Mutations in a nanobody designed against a DjlA N-terminal domain-containing protein

Target, a co-chaperone DjlA N-terminal domain-containing protein from Myxococcota: MPHPQAMSMLRILAGLSWSDGVLAESERANLERLIGATALDDDERARASAWLSEAVVFDEKLVADLSENQRLATYQAAVRLAIGDLDLAEAERAFLEELRQALDIDADTAREIADGVSRPTG

Starting nanobody: QVQLQESGGGLVQPGGSLRLSCAASGSISSFRAVGWYRQPPGKQREWVATINYRGETKYADSVKGRFAISRDNAKNTVYLQMNDLKPEDTAVYYCNAGRGLRQSWGQGTQVTVSS

The two are predicted to dock like this:
């Protein structure tokens, strides 16, 4: 069964990971883990897995297919990828701000999402 | 708004070479990555090669060893040297430059590899 919105969300997140034209091993591992945790059919999983070795660029059309809740979930996942890298560079912060704007998420909501992801619970 | 202009495409026999150029109207050094993509007839656009601001390069498996991407910051231009061309390399080749989420695309240059 196809999961087109999940594919759009994953492609946006792959674009974050490839934002400086290369995919570092830690970024690759994090993206691979996310793909593995996402419900996809075999063809979708093969396509998403190709993004681990092929450069991905953001496409505004990917956002058009997402509901408001899916846009929020995408941003939350993007923050998790950036923080999970343990090496949150300025380029990743700039990308996250541009993503916030592209997903039409207000700054207070984005801050709440980022705070929820960053909270030390353990 | 930065504009990109590709050039250097044409008709070439298998085994031949071409050098594509991507000239930017603004500073190419302001982009984190510049890449070449191609759209074969009847297929989706696919990635070919990328060079980033640190000079690191990556290539699709189908072109590795045959194609080389490079940049000349003084000329504000990125190049794609294509050697040992094959009929499957036939496509419209596009230059893409990225700065965060913002993407600039050129209009494309046709490469045709045919005996």
């Amino acid at each position: 069964m196809p999961h087109p919105q999940a594919m759009s969300m994953l492609r946006i997140l792959a674009g974050l990971s490839w934002s400086d034209g290369v995919l570092a091993e830690s970024e690759r591992a994090n993206l691979e883990r996310l793909i593995g945790a996402t419900a996809l059919d075999d063809d979708e999983r093969a396509r998403a897995s190709a993004w681990l070795s092929e450069a991905v660029v953001f496409d505004e059309k990917l956002v058009a297919d997402l509901s408001e809740n899916q846009r929020l979930a995408t941003y939350q996942a993007a923050v998790r990828l950036a923080i999970g890298d343990l090496d949150l560079a300025e380029a990743e912060r700039a990308f996250l701000e541009e993503l916030r704007q592209a997903l039409d998420i207000d700054a207070d909501t984005a801050r709440e999402i980022a705070d929820g992801v960053s909270r030390p619970t353990g | 708004q930065v504009q990109l202009q590709e050039s250097g495409g044409g008709l070439v026999q298998p085994g031949g070479s071409l050098r594509l150029s991507c000239a930017a109207s603004g500073s190419i050094s302001s982009f984190r990555a510049v890449g070449w993509y191609r759209q074969p007839p009847g297929k989706q656009r696919e990635w070919v090669a990328t060079i980033n601001y640190r000079g690191e390069t990556k290539y699709a498996d189908s072109v590795k060893g045959r194609f080389a991407i490079s940049r000349d910051n003084a000329k504000n231009t990125v190049y794609l040297q294509m050697n040992d061309l094959k009929p499957e390399d036939t496509a419209v080749y596009y230059c893409n430059a990225g700065r965060g989420l913002r993407q600039s695309w050129g209009q494309g240059t046709q490469v045709t590899v045919s005996s």

The site combines target loops around Asp20 and Val57 with a helical stretch from Glu90 to Ala102. The nanobody meets it through all three binding loops (CDRs) and framework Trp47. Residues are numbered sequentially along each chain, not by an antibody scheme. All structures and outcomes here are predictions, not measurements. Each mutant is made from and compared with the incumbent, the best design so far.

With arginine in place of Leu101 in CDR3, the nanobody is predicted to bind worse. The leucine lies against target Phe58, Phe95, Glu98 and Leu99, whereas the mutant cannot be placed reliably. This largely hydrophobic patch probably accommodates a charge poorly.

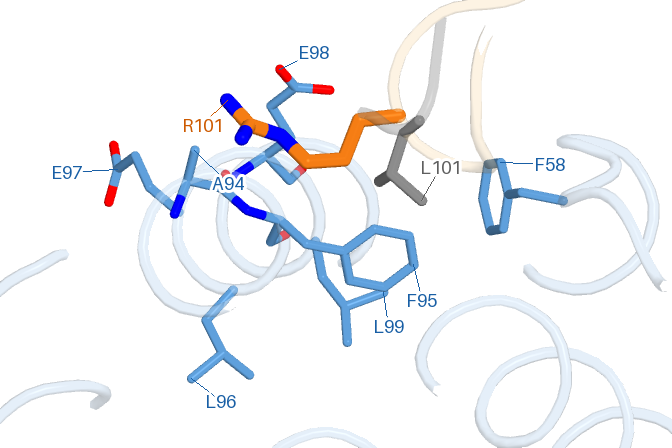
Arginine in place of Leu101, overlaid on the earlier pose near target Phe58, Phe95 and Leu99, with the old side chain gray, the new orange and the target blue. Each close-up shows one of several predicted models, with close polar atoms joined by dashes; a bond that most other predictions lack is treated as absent in the text.

Phenylalanine in place of Lys58 in CDR2 is expected to reduce affinity. The lysine rests on target Val22, and the mutant has no dependable binding geometry. A rigid ring may fit less easily here than a flexible chain.

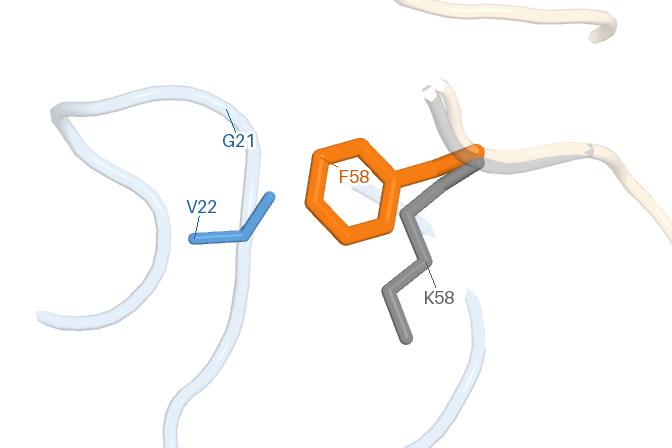
Phenylalanine in place of Lys58, overlaid on the earlier pose near target Gly21 and Val22.

Histidine in place of Arg32 in CDR1 makes binding more likely, by the model, and this mutant becomes the incumbent. Both residues touch target Ala91. Elsewhere, nanobody Trp47 gains contact with target Trp18, and nanobody Arg102 forms a salt bridge with target Glu98. The compact ring may let the whole nanobody seat better.

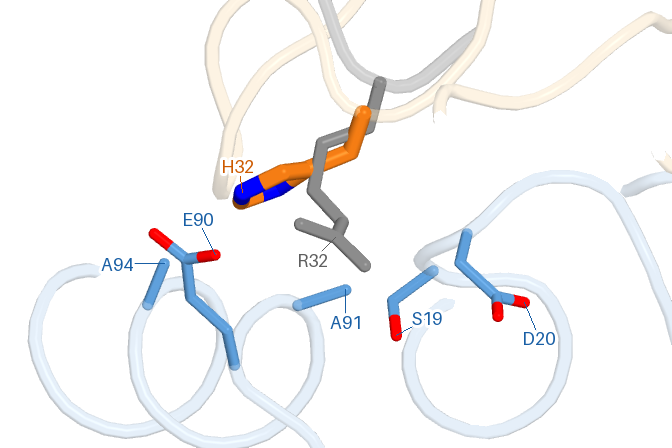
Histidine in place of Arg32, with target Asp20, Glu90 and Ala91.

A mutant with glycine in place of Arg102 in CDR3 is predicted to bind far worse. The side chain that pairs with target Glu98 is gone, and the pose becomes uncertain. Lost charge pairing and a floppier loop could both contribute.

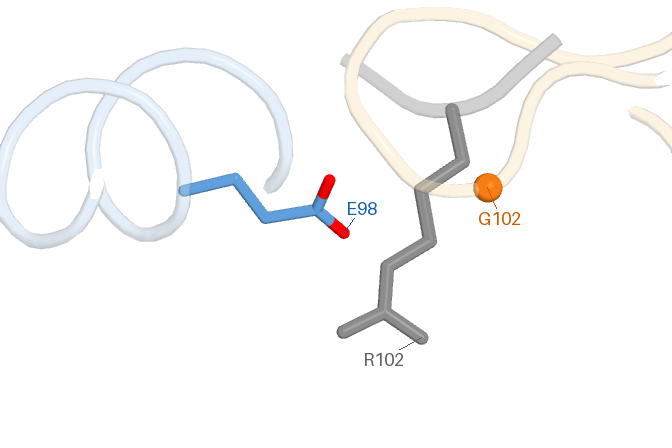
Glycine in place of Arg102, overlaid on the earlier pose near target Glu98.

Glutamine in place of Lys58 is expected to enhance affinity greatly and is carried forward. It keeps the contact with target Val22, reaches Trp18 and hydrogen-bonds to the backbone of Leu23. Nearby, nanobody Thr50 gains a hydrogen bond to the target's Gly21 backbone, and nanobody Asn52 gains one to target Asp20. The neutral amide, which can both donate and accept hydrogen bonds, seems to anchor CDR2 along this loop.

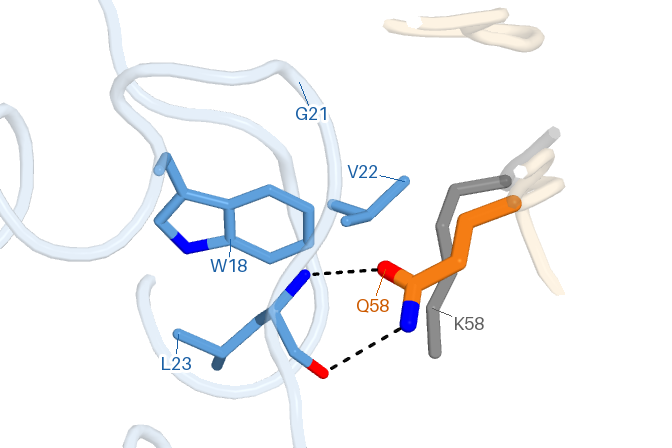
Glutamine in place of Lys58, with target Trp18, Val22 and Leu23.

With histidine in place of Asn52 in CDR2, the nanobody is much less likely to bind, by the model. The asparagine hydrogen-bonds to both the backbone and side chain of target Asp20, while the mutant finds no convincing pose. The larger ring probably cannot reproduce that geometry.

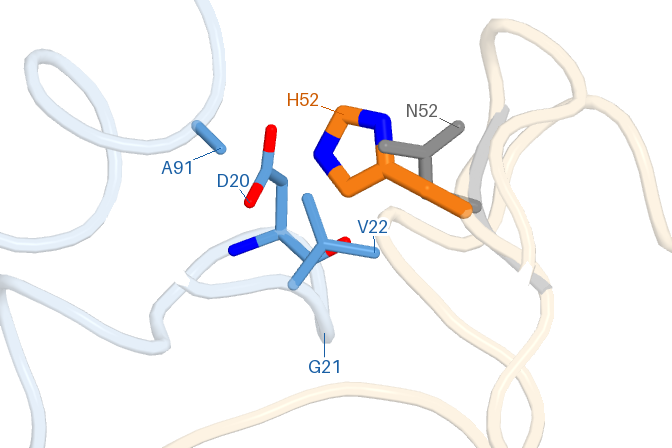
Histidine in place of Asn52, overlaid on the earlier pose near target Asp20 and Gly21.

Tryptophan in place of Thr57 in CDR2 yields a mutant predicted to bind better, which takes over as incumbent. Old and new side chains only graze target Val22, so direct contact does not explain the gain. Nanobody Tyr53 now meets target Glu90, which may reflect an indirect adjustment of the loop.

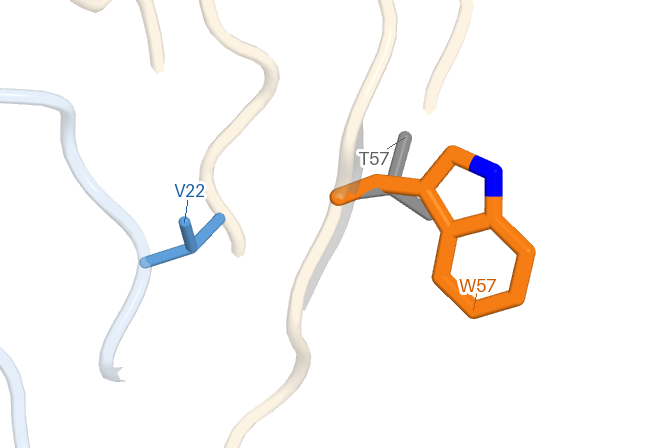
Tryptophan in place of Thr57, with target Val22.

Aspartate in place of Thr50 in CDR2 is expected to reduce affinity sharply. The threonine sits against target Gly21 and hydrogen-bonds to its backbone, but the mutant's placement is unresolved. A carboxylate is likely costly to bury there, particularly one residue from target Asp20.

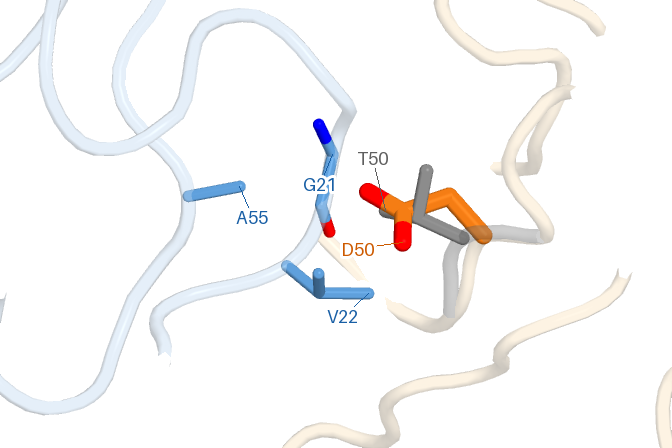
Aspartate in place of Thr50, overlaid on the earlier pose near target Gly21 and Val22.

Restoring arginine in place of His32 leaves the nanobody less likely to bind, by the model. The histidine lies against target Glu90 and Ala91, whereas arginine turns to Ser19 and forms a salt bridge with Asp20. Nanobody Arg102 also gains a bridge to target Glu60, but nanobody Ala33 and Asn52 lose contacts with Asp20. The new charge pairs apparently do not repay that disruption.

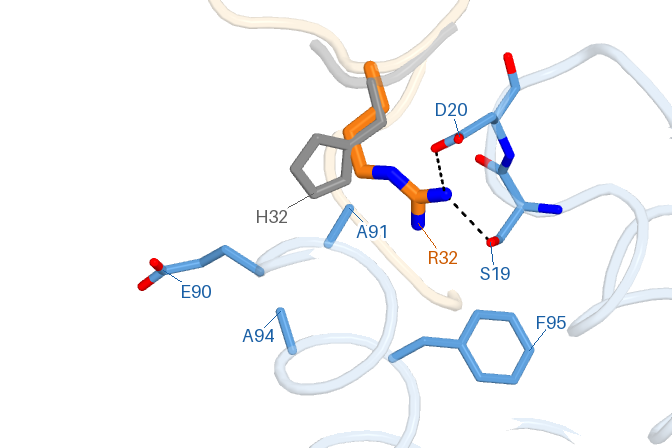
Arginine in place of His32, with target Ser19, Asp20, Glu90 and Ala91.

The mutant carrying tryptophan in place of Leu101 is predicted to bind much worse. The ring keeps most of leucine's partners and reaches target Ala102, but loses Phe95. Nanobody Tyr37 and Trp105 come to touch target Val57, while nanobody Asn52 loses a hydrogen bond to Asp20 and Tyr53 leaves Glu90. The extra bulk may shift the nanobody at the expense of CDR2.

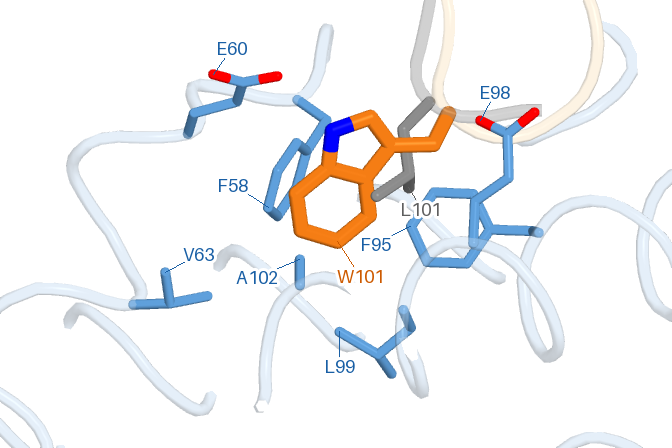
Tryptophan in place of Leu101, with target Phe58, Phe95, Leu99 and Ala102.

Aspartate in place of Glu56 in CDR2 leaves predicted affinity about the same, and the incumbent stays. The glutamate lies near the like charge of target Asp20, and the shorter aspartate touches Val22 instead. Any relief of repulsion appears too small to matter.

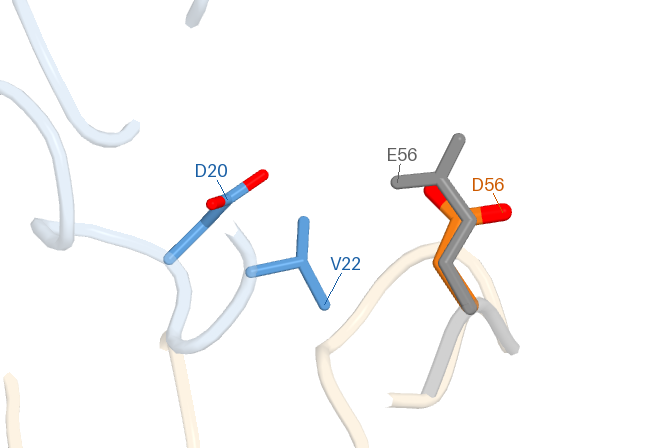
Aspartate in place of Glu56, with target Asp20 and Val22.

With lysine in place of Arg102, the nanobody is about as likely to bind, by the model, and the mutation is not retained. Either residue forms the salt bridge with target Glu98. Together with the glycine result, this suggests that positive charge matters more than which side chain supplies it.

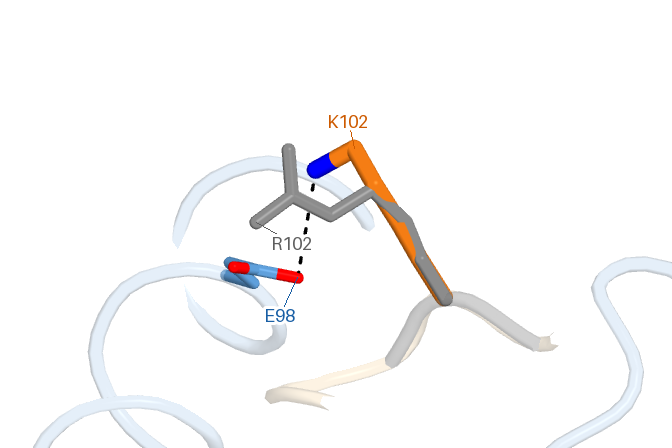
Lysine in place of Arg102, with target Glu98.

A large drop in affinity is expected from isoleucine in place of Gln58. It still touches target Trp18 and Val22 but cannot make the hydrogen bond to Leu23. Nanobody Ala33 and Trp47 also lose contacts, and Thr50 loses its bond to target Gly21. Hydrophobic contact alone seems insufficient here.

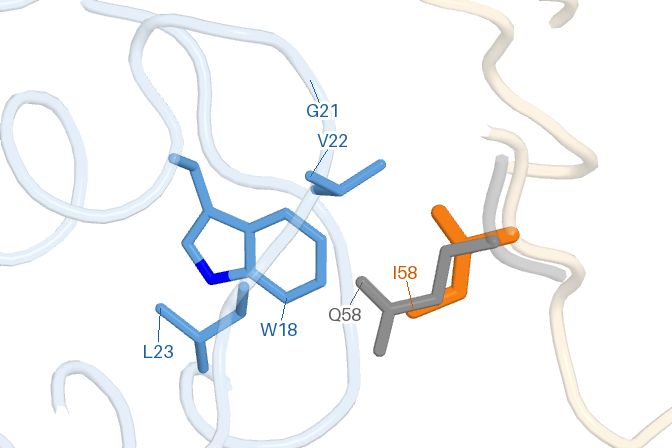
Isoleucine in place of Gln58, with target Trp18, Val22 and Leu23.

Methionine in place of Asn52 gives a mutant predicted to bind far worse. It lacks the amide that engages target Asp20, and no trustworthy pose emerges. As with histidine, the result points to a need for asparagine's size and hydrogen-bonding pattern.

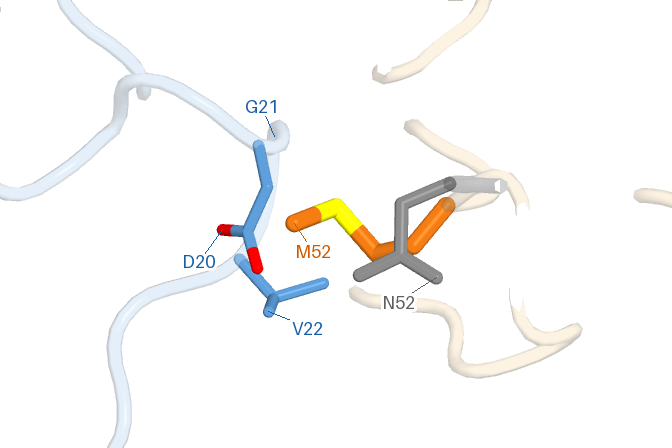
Methionine in place of Asn52, overlaid on the earlier pose near target Asp20 and Gly21.

By the model, asparagine in place of His32 lowers the likelihood of binding. It keeps target Ala91 but not Glu90, and nanobody Asn52 and Tyr53 lose contacts with target Asp20 and Glu90, respectively. Since both longer arginine and smaller asparagine fall short, histidine's shape may be what keeps these neighbours positioned.

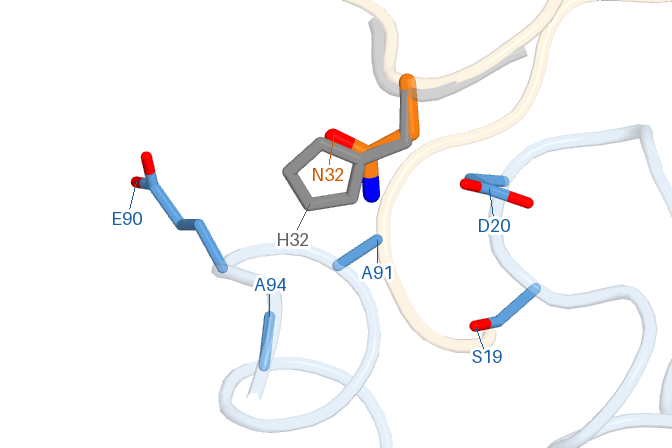
Asparagine in place of His32, with target Asp20, Glu90 and Ala91.

Valine in place of Thr50 is expected to reduce affinity. Nearly identical in shape, it still touches target Gly21 but has no hydroxyl to bond with the backbone. Nanobody Ala33 and Asn52 also lose contacts with target Asp20. The hydroxyl therefore appears useful, and valine's close fit may explain why it costs less than aspartate.

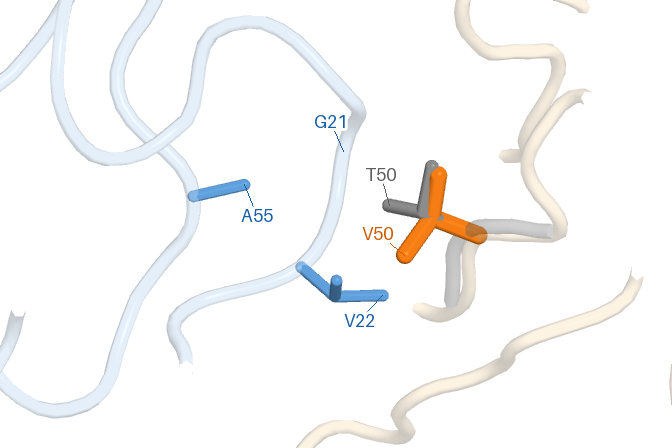
Valine in place of Thr50, with target Gly21 and Val22.

With lysine back in place of Gln58, the nanobody is predicted to bind worse. Contacts with target Trp18 and Val22 remain, but the hydrogen bond to Leu23 disappears, as does one between nanobody Asn52 and target Asp20. This again suggests that glutamine's advantage lies in its amide.

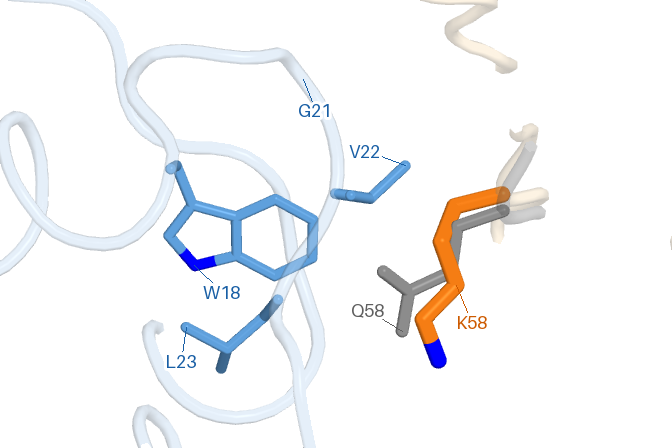
Lysine in place of Gln58, with target Trp18, Val22 and Leu23.

The best design overall carries histidine in place of Arg32, tryptophan in place of Thr57 and glutamine in place of Lys58. It is predicted to bind far better than the starting nanobody, and its interface is modelled with confidence.

Final nanobody: QVQLQESGGGLVQPGGSLRLSCAASGSISSFHAVGWYRQPPGKQREWVATINYRGEWQYADSVKGRFAISRDNAKNTVYLQMNDLKPEDTAVYYCNAGRGLRQSWGQGTQVTVSS

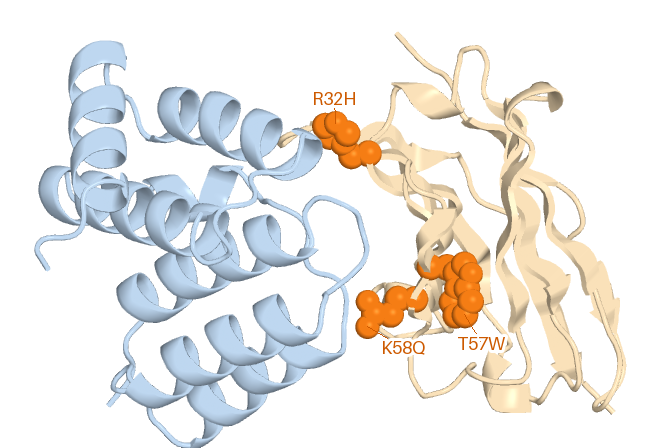
The final complex, with the target pale blue, the nanobody pale orange and the side chains that differ from the start as orange spheres.

Against the target loop from Asp20 to Leu23, the predictions favor neutral, precisely sized hydrogen-bonding side chains: nanobody Thr50 for Gly21, Asn52 for Asp20 and Gln58 for Leu23. They favor histidine at position 32 against target Glu90 and Ala91, leucine at 101 in the patch of target Phe58, Phe95 and Leu99, and arginine or lysine at 102 opposite target Glu98. At the margin, tryptophan is preferred to threonine at 57 for unclear reasons, and either acid serves at 56. The changes to avoid, by the model, are charge or extra bulk at 101, loss of the positive side chain at 102, arginine or asparagine at 32, and replacements at 50, 52 or 58 that give up the hydrogen bonds to the target loop.